The target is a DUF1902 domain-containing protein from Kribbella: MKLKVRVVHYRCQGRDCWYADIDDADDRQPDDPFWFADGCRTQAEAITAACTQLAVLDQAVAAGTHPRRISETQSRTAAA

The starting binder is a nanobody: EVQLVESGGGLVQPGRSLTLSCAASGFTYRIIFMGWYRQAPGKQRELVAAIVGSSINYADSVKGRFTISRDNAKNSIYLQMNSLRPEDTALYYCALSEEEEEDGGYYLDFYWGQGTQVTVSS

Computed backbone of the complex, before any changes:
Amino acid sequence: MKLKVRVVHYRCQGRDCWYADIDDADDRQPDDPFWFADGCRTQAEAITAACTQLAVLDQAVAAGTHPRRISETQSRTAAA
Amino acid sequence: EVQLVESGGGLVQPGRSLTLSCAASGFTYRIIFMGWYRQAPGKQRELVAAIVGSSINYADSVKGRFTISRDNAKNSIYLQMNSLRPEDTALYYCALSEEEEEDGGYYLDFYWGQGTQVTVSS
Repeated sequence: MKLKVRVVHYRCQGRDCWYADIDDADDRQPDDPFWFADGCRTQAEAITAACTQLAVLDQAVAAGTHPRRISETQSRTAAA
Repeated sequence: EVQLVESGGGLVQPGRSLTLSCAASGFTYRIIFMGWYRQAPGKQRELVAAIVGSSINYADSVKGRFTISRDNAKNSIYLQMNSLRPEDTALYYCALSEEEEEDGGYYLDFYWGQGTQVTVSS
């Protein structure tokens, strides 16, 4: 398994916003990554957060552990 | 084919300094991330220092003691480690990412070196 970081730049409320996620390069599921961060204020913030988490996930993969996708963790039901 | 070769590790006494080097070759795309990670025995690999575009970030445990830099002419990155402590003992890895453009964003392809050992001991 090879992990890959995706970075998306978008505009929200007149300012720049940044999203990053970590996924399997060979089985990309953009709506169900292993990890994500949204609403970062700068590119460096998003990439740094992803790179910090990538070290953890990449080490787990090297040890034979499959990362869980966000749908495979406990789902949160929308709270009223 | 991206290749990263670290060097400069060794055994040093506490309070001394080392400079790690990482020579990069084989990349064809823009490099947006360059960094140093370390892994001590029985611990998770952690990001120590990174250059992301024009920004530089350090782990809190090394701020003021370590300095990351790059030499674009040599395609190399460096980690100057001053005031070394026994807690800095670890296998140090160089990493970089190439930027791969795709619709609606871009991807970062990460590459890792094999590591260079730093041991700080009396």

The site spans a target helix, from Gln43 to Gln59, and a strand, from Lys4 to Val8, with loop residues Lys2 and Arg28 nearby. The binder's CDR3 pairs with the strand, while CDR1, CDR2 and the framework meet the helix. Numbering is sequential along each chain, not by an antibody scheme.

All structures and binding outcomes here are computed, not measured. Each mutant is made from and compared with the template, the best design so far.

Binder Leu108, in CDR3, shares a backbone hydrogen bond with target Val5 and rests against Val5, Val7 and Ile47. Does L108V bind less well than the template?

No, it is predicted to bind about as well, and the template stays. Valine keeps only the Val5 contacts, and others shift around the interface. The preserved backbone pairing may make the shorter side chain tolerable.

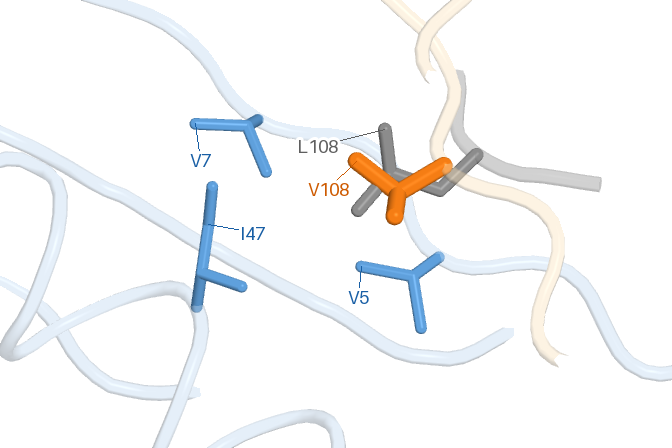
L108V is shown with the old side chain gray, the new one orange, and target Val5, Val7 and Ile47 blue. In every panel, a dashed line is a polar contact in that particular model; some don't hold up in repeat predictions, and the text doesn't count them.

In CDR3, Tyr107 lies against target Lys4, Arg6 and Arg28 and hydrogen-bonds to Arg28, while binder Tyr111 grazes target Lys2. If we swap in Y107F+Y111K, does the binder hold on any differently?

Not really; the modelled hold is similar, and neither replacement is kept. Phe107 retains the packing without the hydrogen bond, suggesting that the hydroxyl is dispensable. Lys111 finds no lasting partner, and binder Asp109 loses its salt bridge to target Lys4.

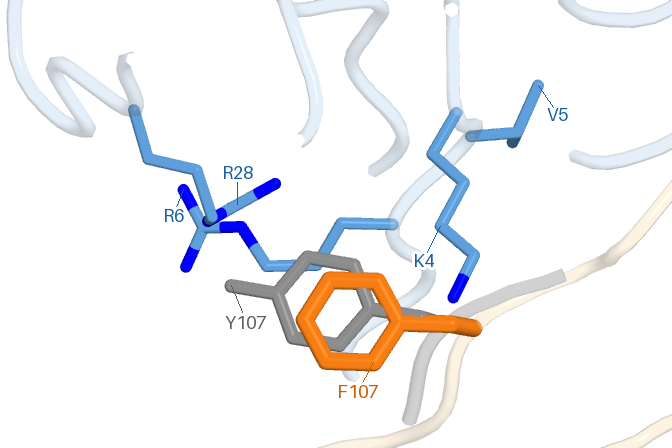
Y107F is shown with target Lys4, Val5, Arg6 and Arg28.

Tyr106 of CDR3 meets target Val7 through backbone pairing and packing, and hydrogen-bonds to target Gln43. Would Y106L compromise the binder's hold?

Unlikely; the predicted hold tightens greatly, and this mutant becomes the template. Leu106 keeps just the backbone bond, and no contacts are gained elsewhere. Leucine may fit more easily between strand and helix, but the contacts do not explain the gain.

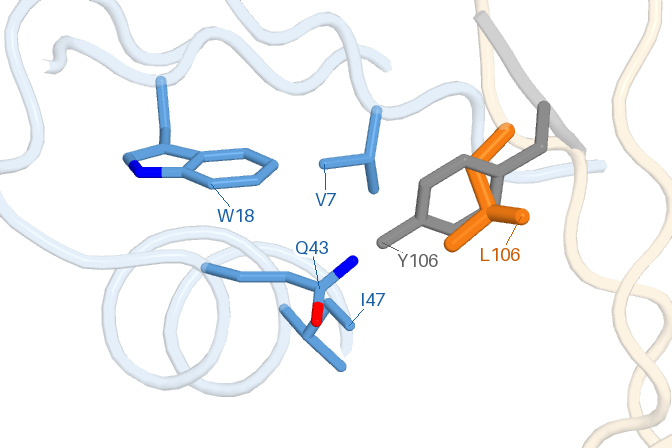
Y106L is shown with target Val7, Trp18, Gln43 and Ile47.

Phe33 of CDR1 sits against Ile47 and Cys51 on the target helix. How does F33L look for binding?

Unremarkable, with predicted binding about unchanged, so Phe33 stays. Leucine loses Ile47 but still reaches Cys51, so a smaller hydrophobic side chain seems sufficient.

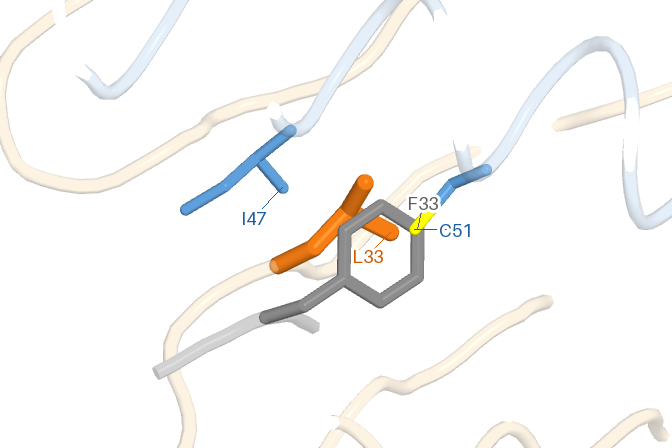
F33L is shown with target Ile47 and Cys51.

In CDR3, Gly105 only brushes target Val7 and Val8, while binder Phe110 covers target Val5, Cys51 and Leu54. Is G105V+F110M a better binder than the template?

Yes, it is predicted to be better, and both replacements carry forward. Val105 packs against target Arg6 and Val8, Met110 retains target Cys51 and Leu54, and binder Ile32 eases off target Ile47. Valine adds surface and suits an extended strand, which may help, but neither replacement is tested alone.

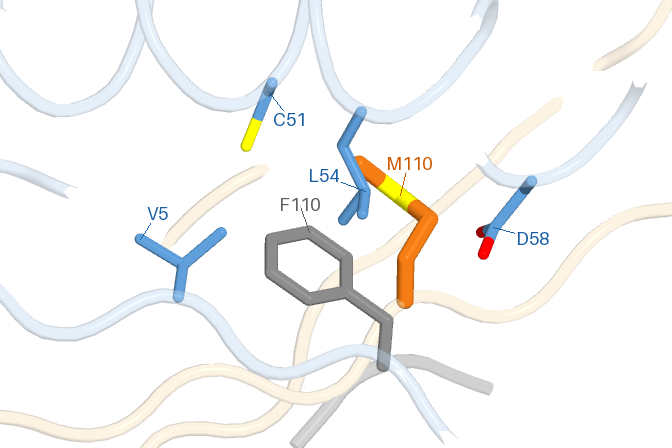
F110M is shown with target Val5, Cys51, Leu54 and Asp58.

Asp109 of CDR3 forms a salt bridge with target Lys4. Does D109S bind less well than the template?

No, computed binding is much the same, and Asp109 remains. Serine hardly reaches Lys4, so the bridge probably adds little, as is common when water competes for the charges.

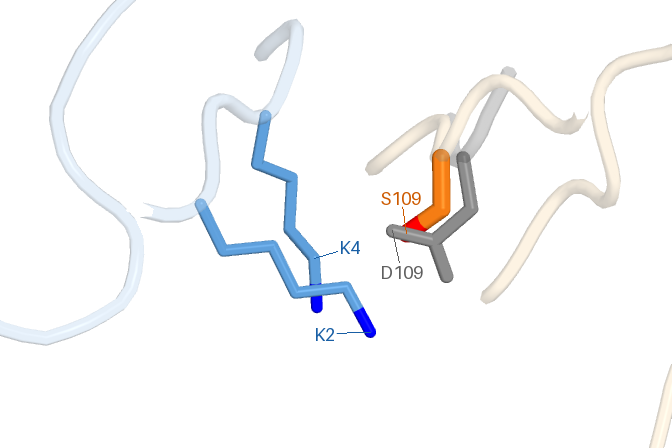
D109S is shown with target Lys2 and Lys4.

Ile32 of CDR1 now just skims target Ile47, while binder Tyr107 leans on target Lys4 and Arg6 and hydrogen-bonds to Arg28. If we swap in I32S+Y107E, does the hold change?

Yes, it is predicted to weaken, and the template stands. Ser32 still skims Ile47. Glu107 gains a salt bridge to Arg28 but gives up the packing, and binder Gln44 loses contact with target Val56. The missing ring is a plausible cause, though the two replacements are not separated.

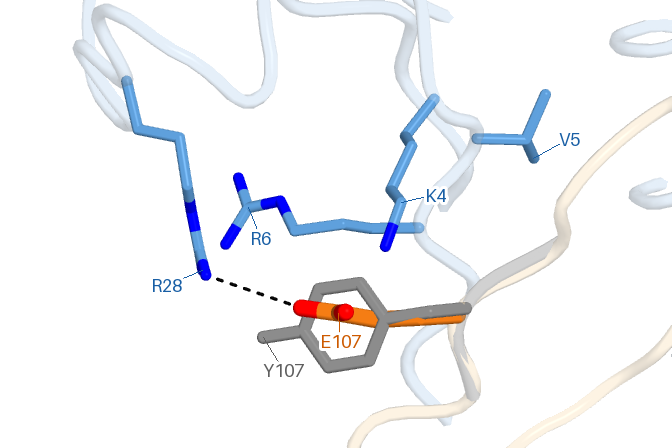
Y107E is shown with target Lys4, Val5, Arg6 and Arg28.

The target neighbours of binder Tyr107, namely Lys4, Arg6 and Arg28, are all positively charged. Would Y107D alone compromise the hold?

Yes, predicted binding falls, so tyrosine stays. Aspartate touches only Lys4 and forms no salt bridge. Lysine and arginine have long hydrocarbon stems, and covering them apparently matters more here than offering an opposite charge.

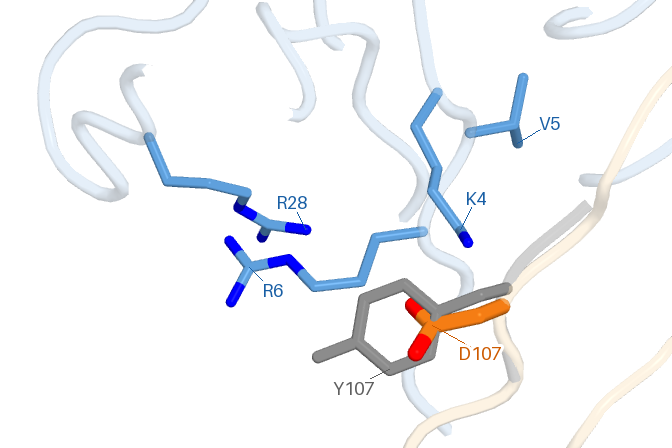
Y107D is shown with target Lys4, Val5, Arg6 and Arg28.

Binder Phe33 contacts target Ile47 and Cys51, and binder Leu108 pairs with target Val5 while packing against Val5 and Ile47. How does F33S+L108R look for binding?

Very poor; predicted binding deteriorates sharply, and the mutant is dropped. It cannot be placed reliably on the target, so its contacts are unknown. Stripping cover from a hydrophobic patch and bringing a charge to it could each do harm.

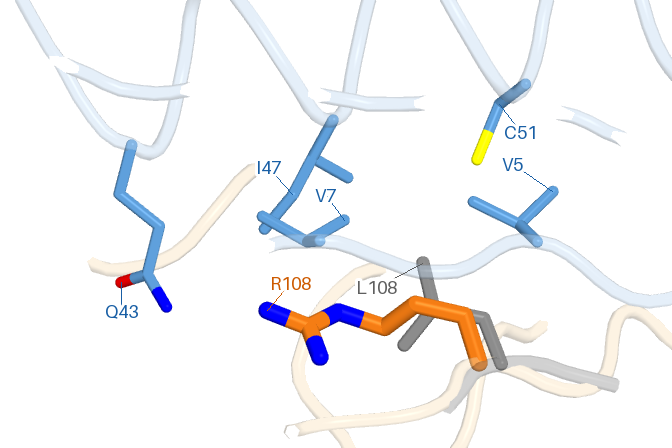
L108R is shown with target Val5, Val7, Gln43, Ile47 and Cys51.

Binder Tyr107 engages target Lys4, Arg6 and Arg28, and binder Asp109 bridges to the same lysine. Is Y107R+D109E a better binder than the template?

No, it is predicted to be poorer and is set aside. Glu109 bridges to target Lys2 and lies along Lys4, while Arg107 brings a positive charge close to target Arg28. Repulsion and the lost ring probably outweigh anything glutamate offers, though neither replacement is isolated.

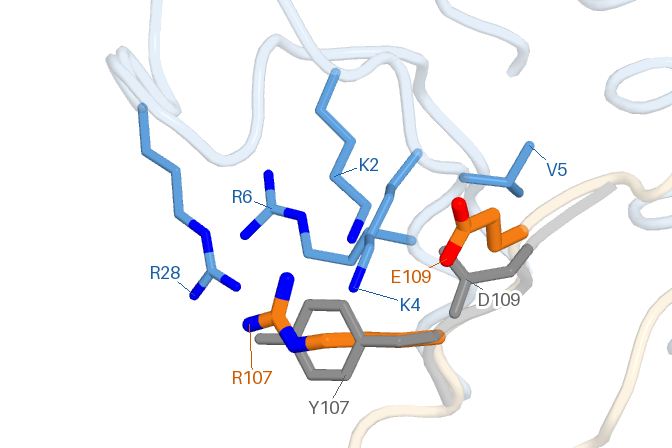
Y107R+D109E is shown with target Lys2, Lys4, Val5, Arg6 and Arg28.

Binder Val105 rests on Arg6 and Val8 of the target strand. Does V105P bind less well than the template?

Yes, modelled binding is weaker, and valine is retained. Proline touches the same residues, so the contacts leave the loss unexplained. Its rigid ring and missing amide hydrogen may suit a paired strand poorly.

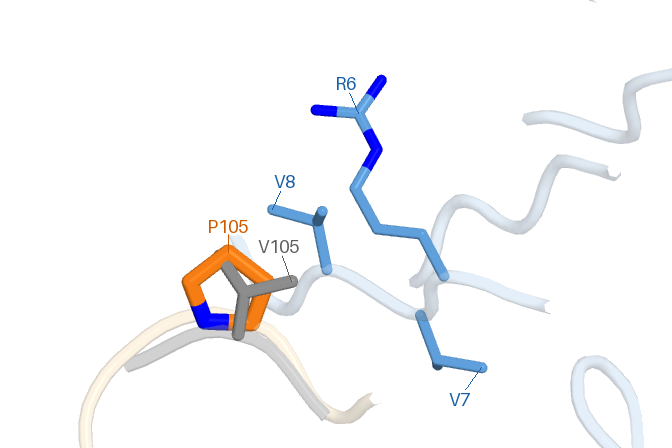
V105P is shown with target Arg6, Val7 and Val8.

Binder Tyr107 meets target Lys4, Arg6 and Arg28, while binder Met110 lies on target Cys51 and Leu54. If we swap in Y107R+M110R, does the binder hold on any differently?

Yes, the predicted hold is far weaker, and the template is unchanged. Arg107 again sits near the like charge of target Arg28. Arg110 keeps Leu54, loses Cys51 and forms a salt bridge with target Asp58. The drop exceeds that of Y107R+D109E, hinting that Arg110 carries its own cost despite the bridge.

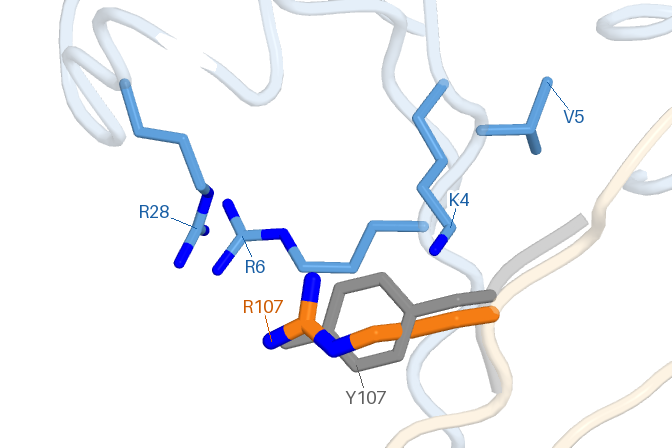
Y107R is shown with target Lys4, Val5, Arg6 and Arg28.

Binder Tyr107 covers target Lys4 and Arg6 and hydrogen-bonds to Arg28. Would Y107W compromise the hold?

Unlikely; the computed hold is about the same, and tyrosine remains. Tryptophan spreads across all three residues without the hydrogen bond, supporting the idea that an aromatic face is what counts.

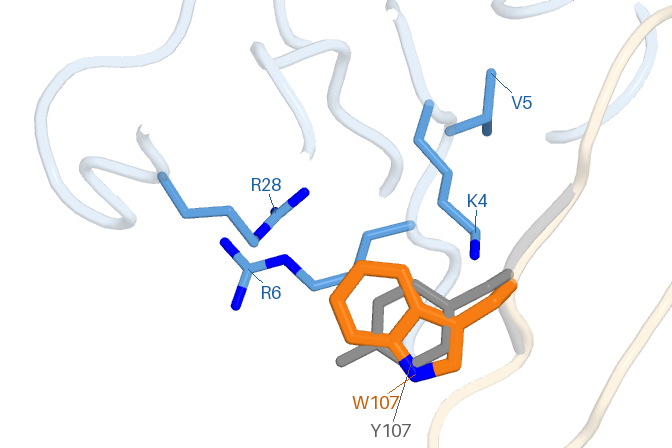
Y107W is shown with target Lys4, Val5, Arg6 and Arg28.

Ile31 of CDR1 makes no consistent contact with the target. How does I31V look for binding?

Neutral, with little change in predicted binding, so it is not adopted. Valine also stays clear of the target, which probably explains the indifference.

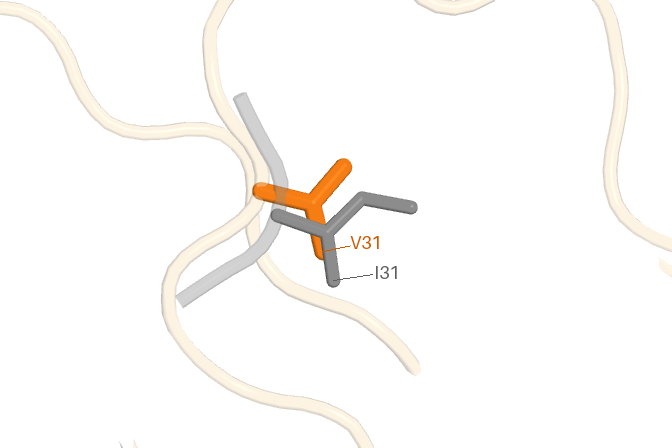
I31V is shown with no target residue near enough to draw.

Binder Tyr107 still has its packing against target Lys4 and Arg6 and its hydrogen bond to Arg28. Is Y107Q a better binder than the template?

No, it is expected to bind more weakly and is left behind. Glutamine only grazes target Lys4, Val5, Arg6 and Arg28. Since it is uncharged, lost aromatic packing is the likeliest common thread among the weaker mutants at this position.

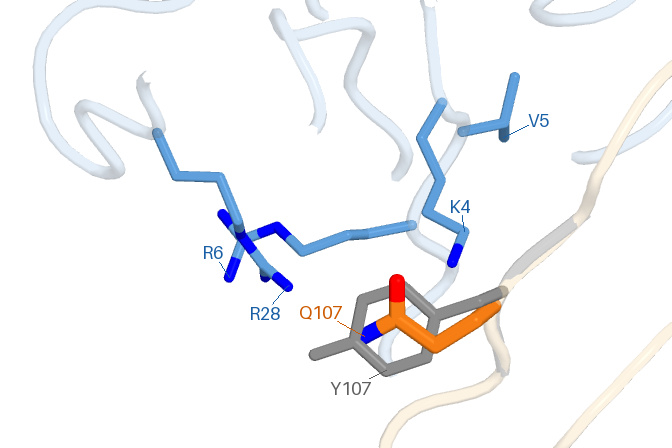
Y107Q is shown with target Lys4, Val5, Arg6 and Arg28.

Binder Met110 touches Cys51 and Leu54 on the target helix. Does M110Q bind less well than the template?

No, it is predicted to bind better and becomes the template. Glutamine packs against Leu54 alone, so the contacts do not account for the gain. A neutral polar tip may suit this spot near target Asp58, without the length and charge of arginine.

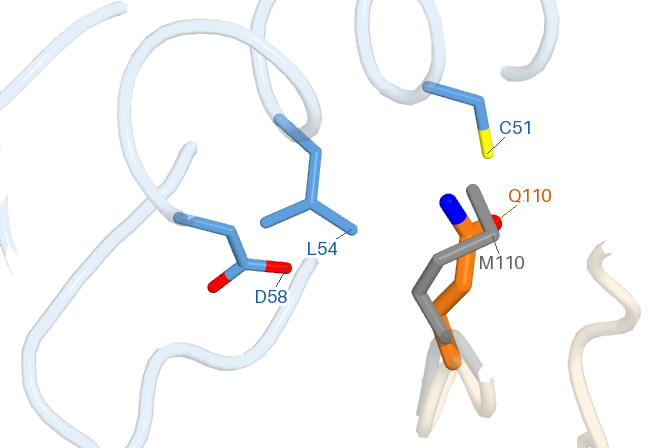
M110Q is shown with target Cys51, Leu54 and Asp58.

The best design overall carries G105V+Y106L+F110Q relative to the start. It is predicted to bind far better than the start, with a confidently modelled interface.

Its sequence is: EVQLVESGGGLVQPGRSLTLSCAASGFTYRIIFMGWYRQAPGKQRELVAAIVGSSINYADSVKGRFTISRDNAKNSIYLQMNSLRPEDTALYYCALSEEEEEDGVLYLDQYWGQGTQVTVSS

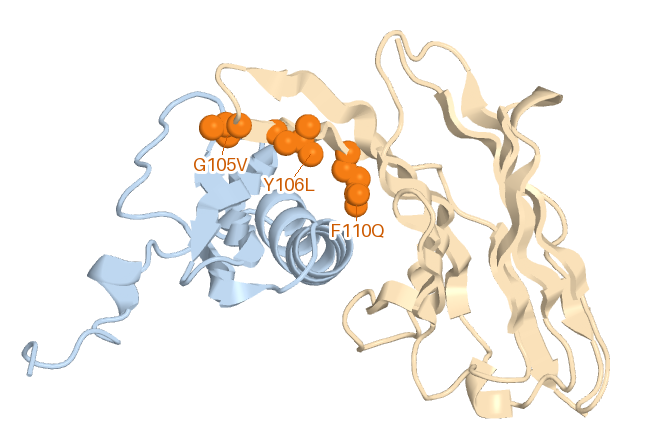
The final complex is shown with the target pale blue, the binder pale orange, and the side chains that differ from the start as orange spheres.

Against this target, the predictions favor a CDR3 whose backbone, at binder positions 106 and 108, pairs with target Val7 and Val5. They prefer valine to proline at 105, strongly prefer leucine to tyrosine at 106, and call for an aromatic ring at 107. Leucine or valine serves at 108, and glutamine beats methionine at 110. Positions 31 and 109 tolerate the smaller side chains tried.

On the target helix, they favor hydrophobic cover from phenylalanine or leucine at binder position 33. Binder Tyr37, Gln39, Gln44, Arg45, Val52 and Trp112 also meet the helix in the final model, though no mutant tests them.

The predictions argue against proline at 105, charged or small polar residues at 107, arginines at both 107 and 110, and serine at 33 combined with arginine at 108. A new salt bridge does not rescue any mutant that gives up the ring at 107.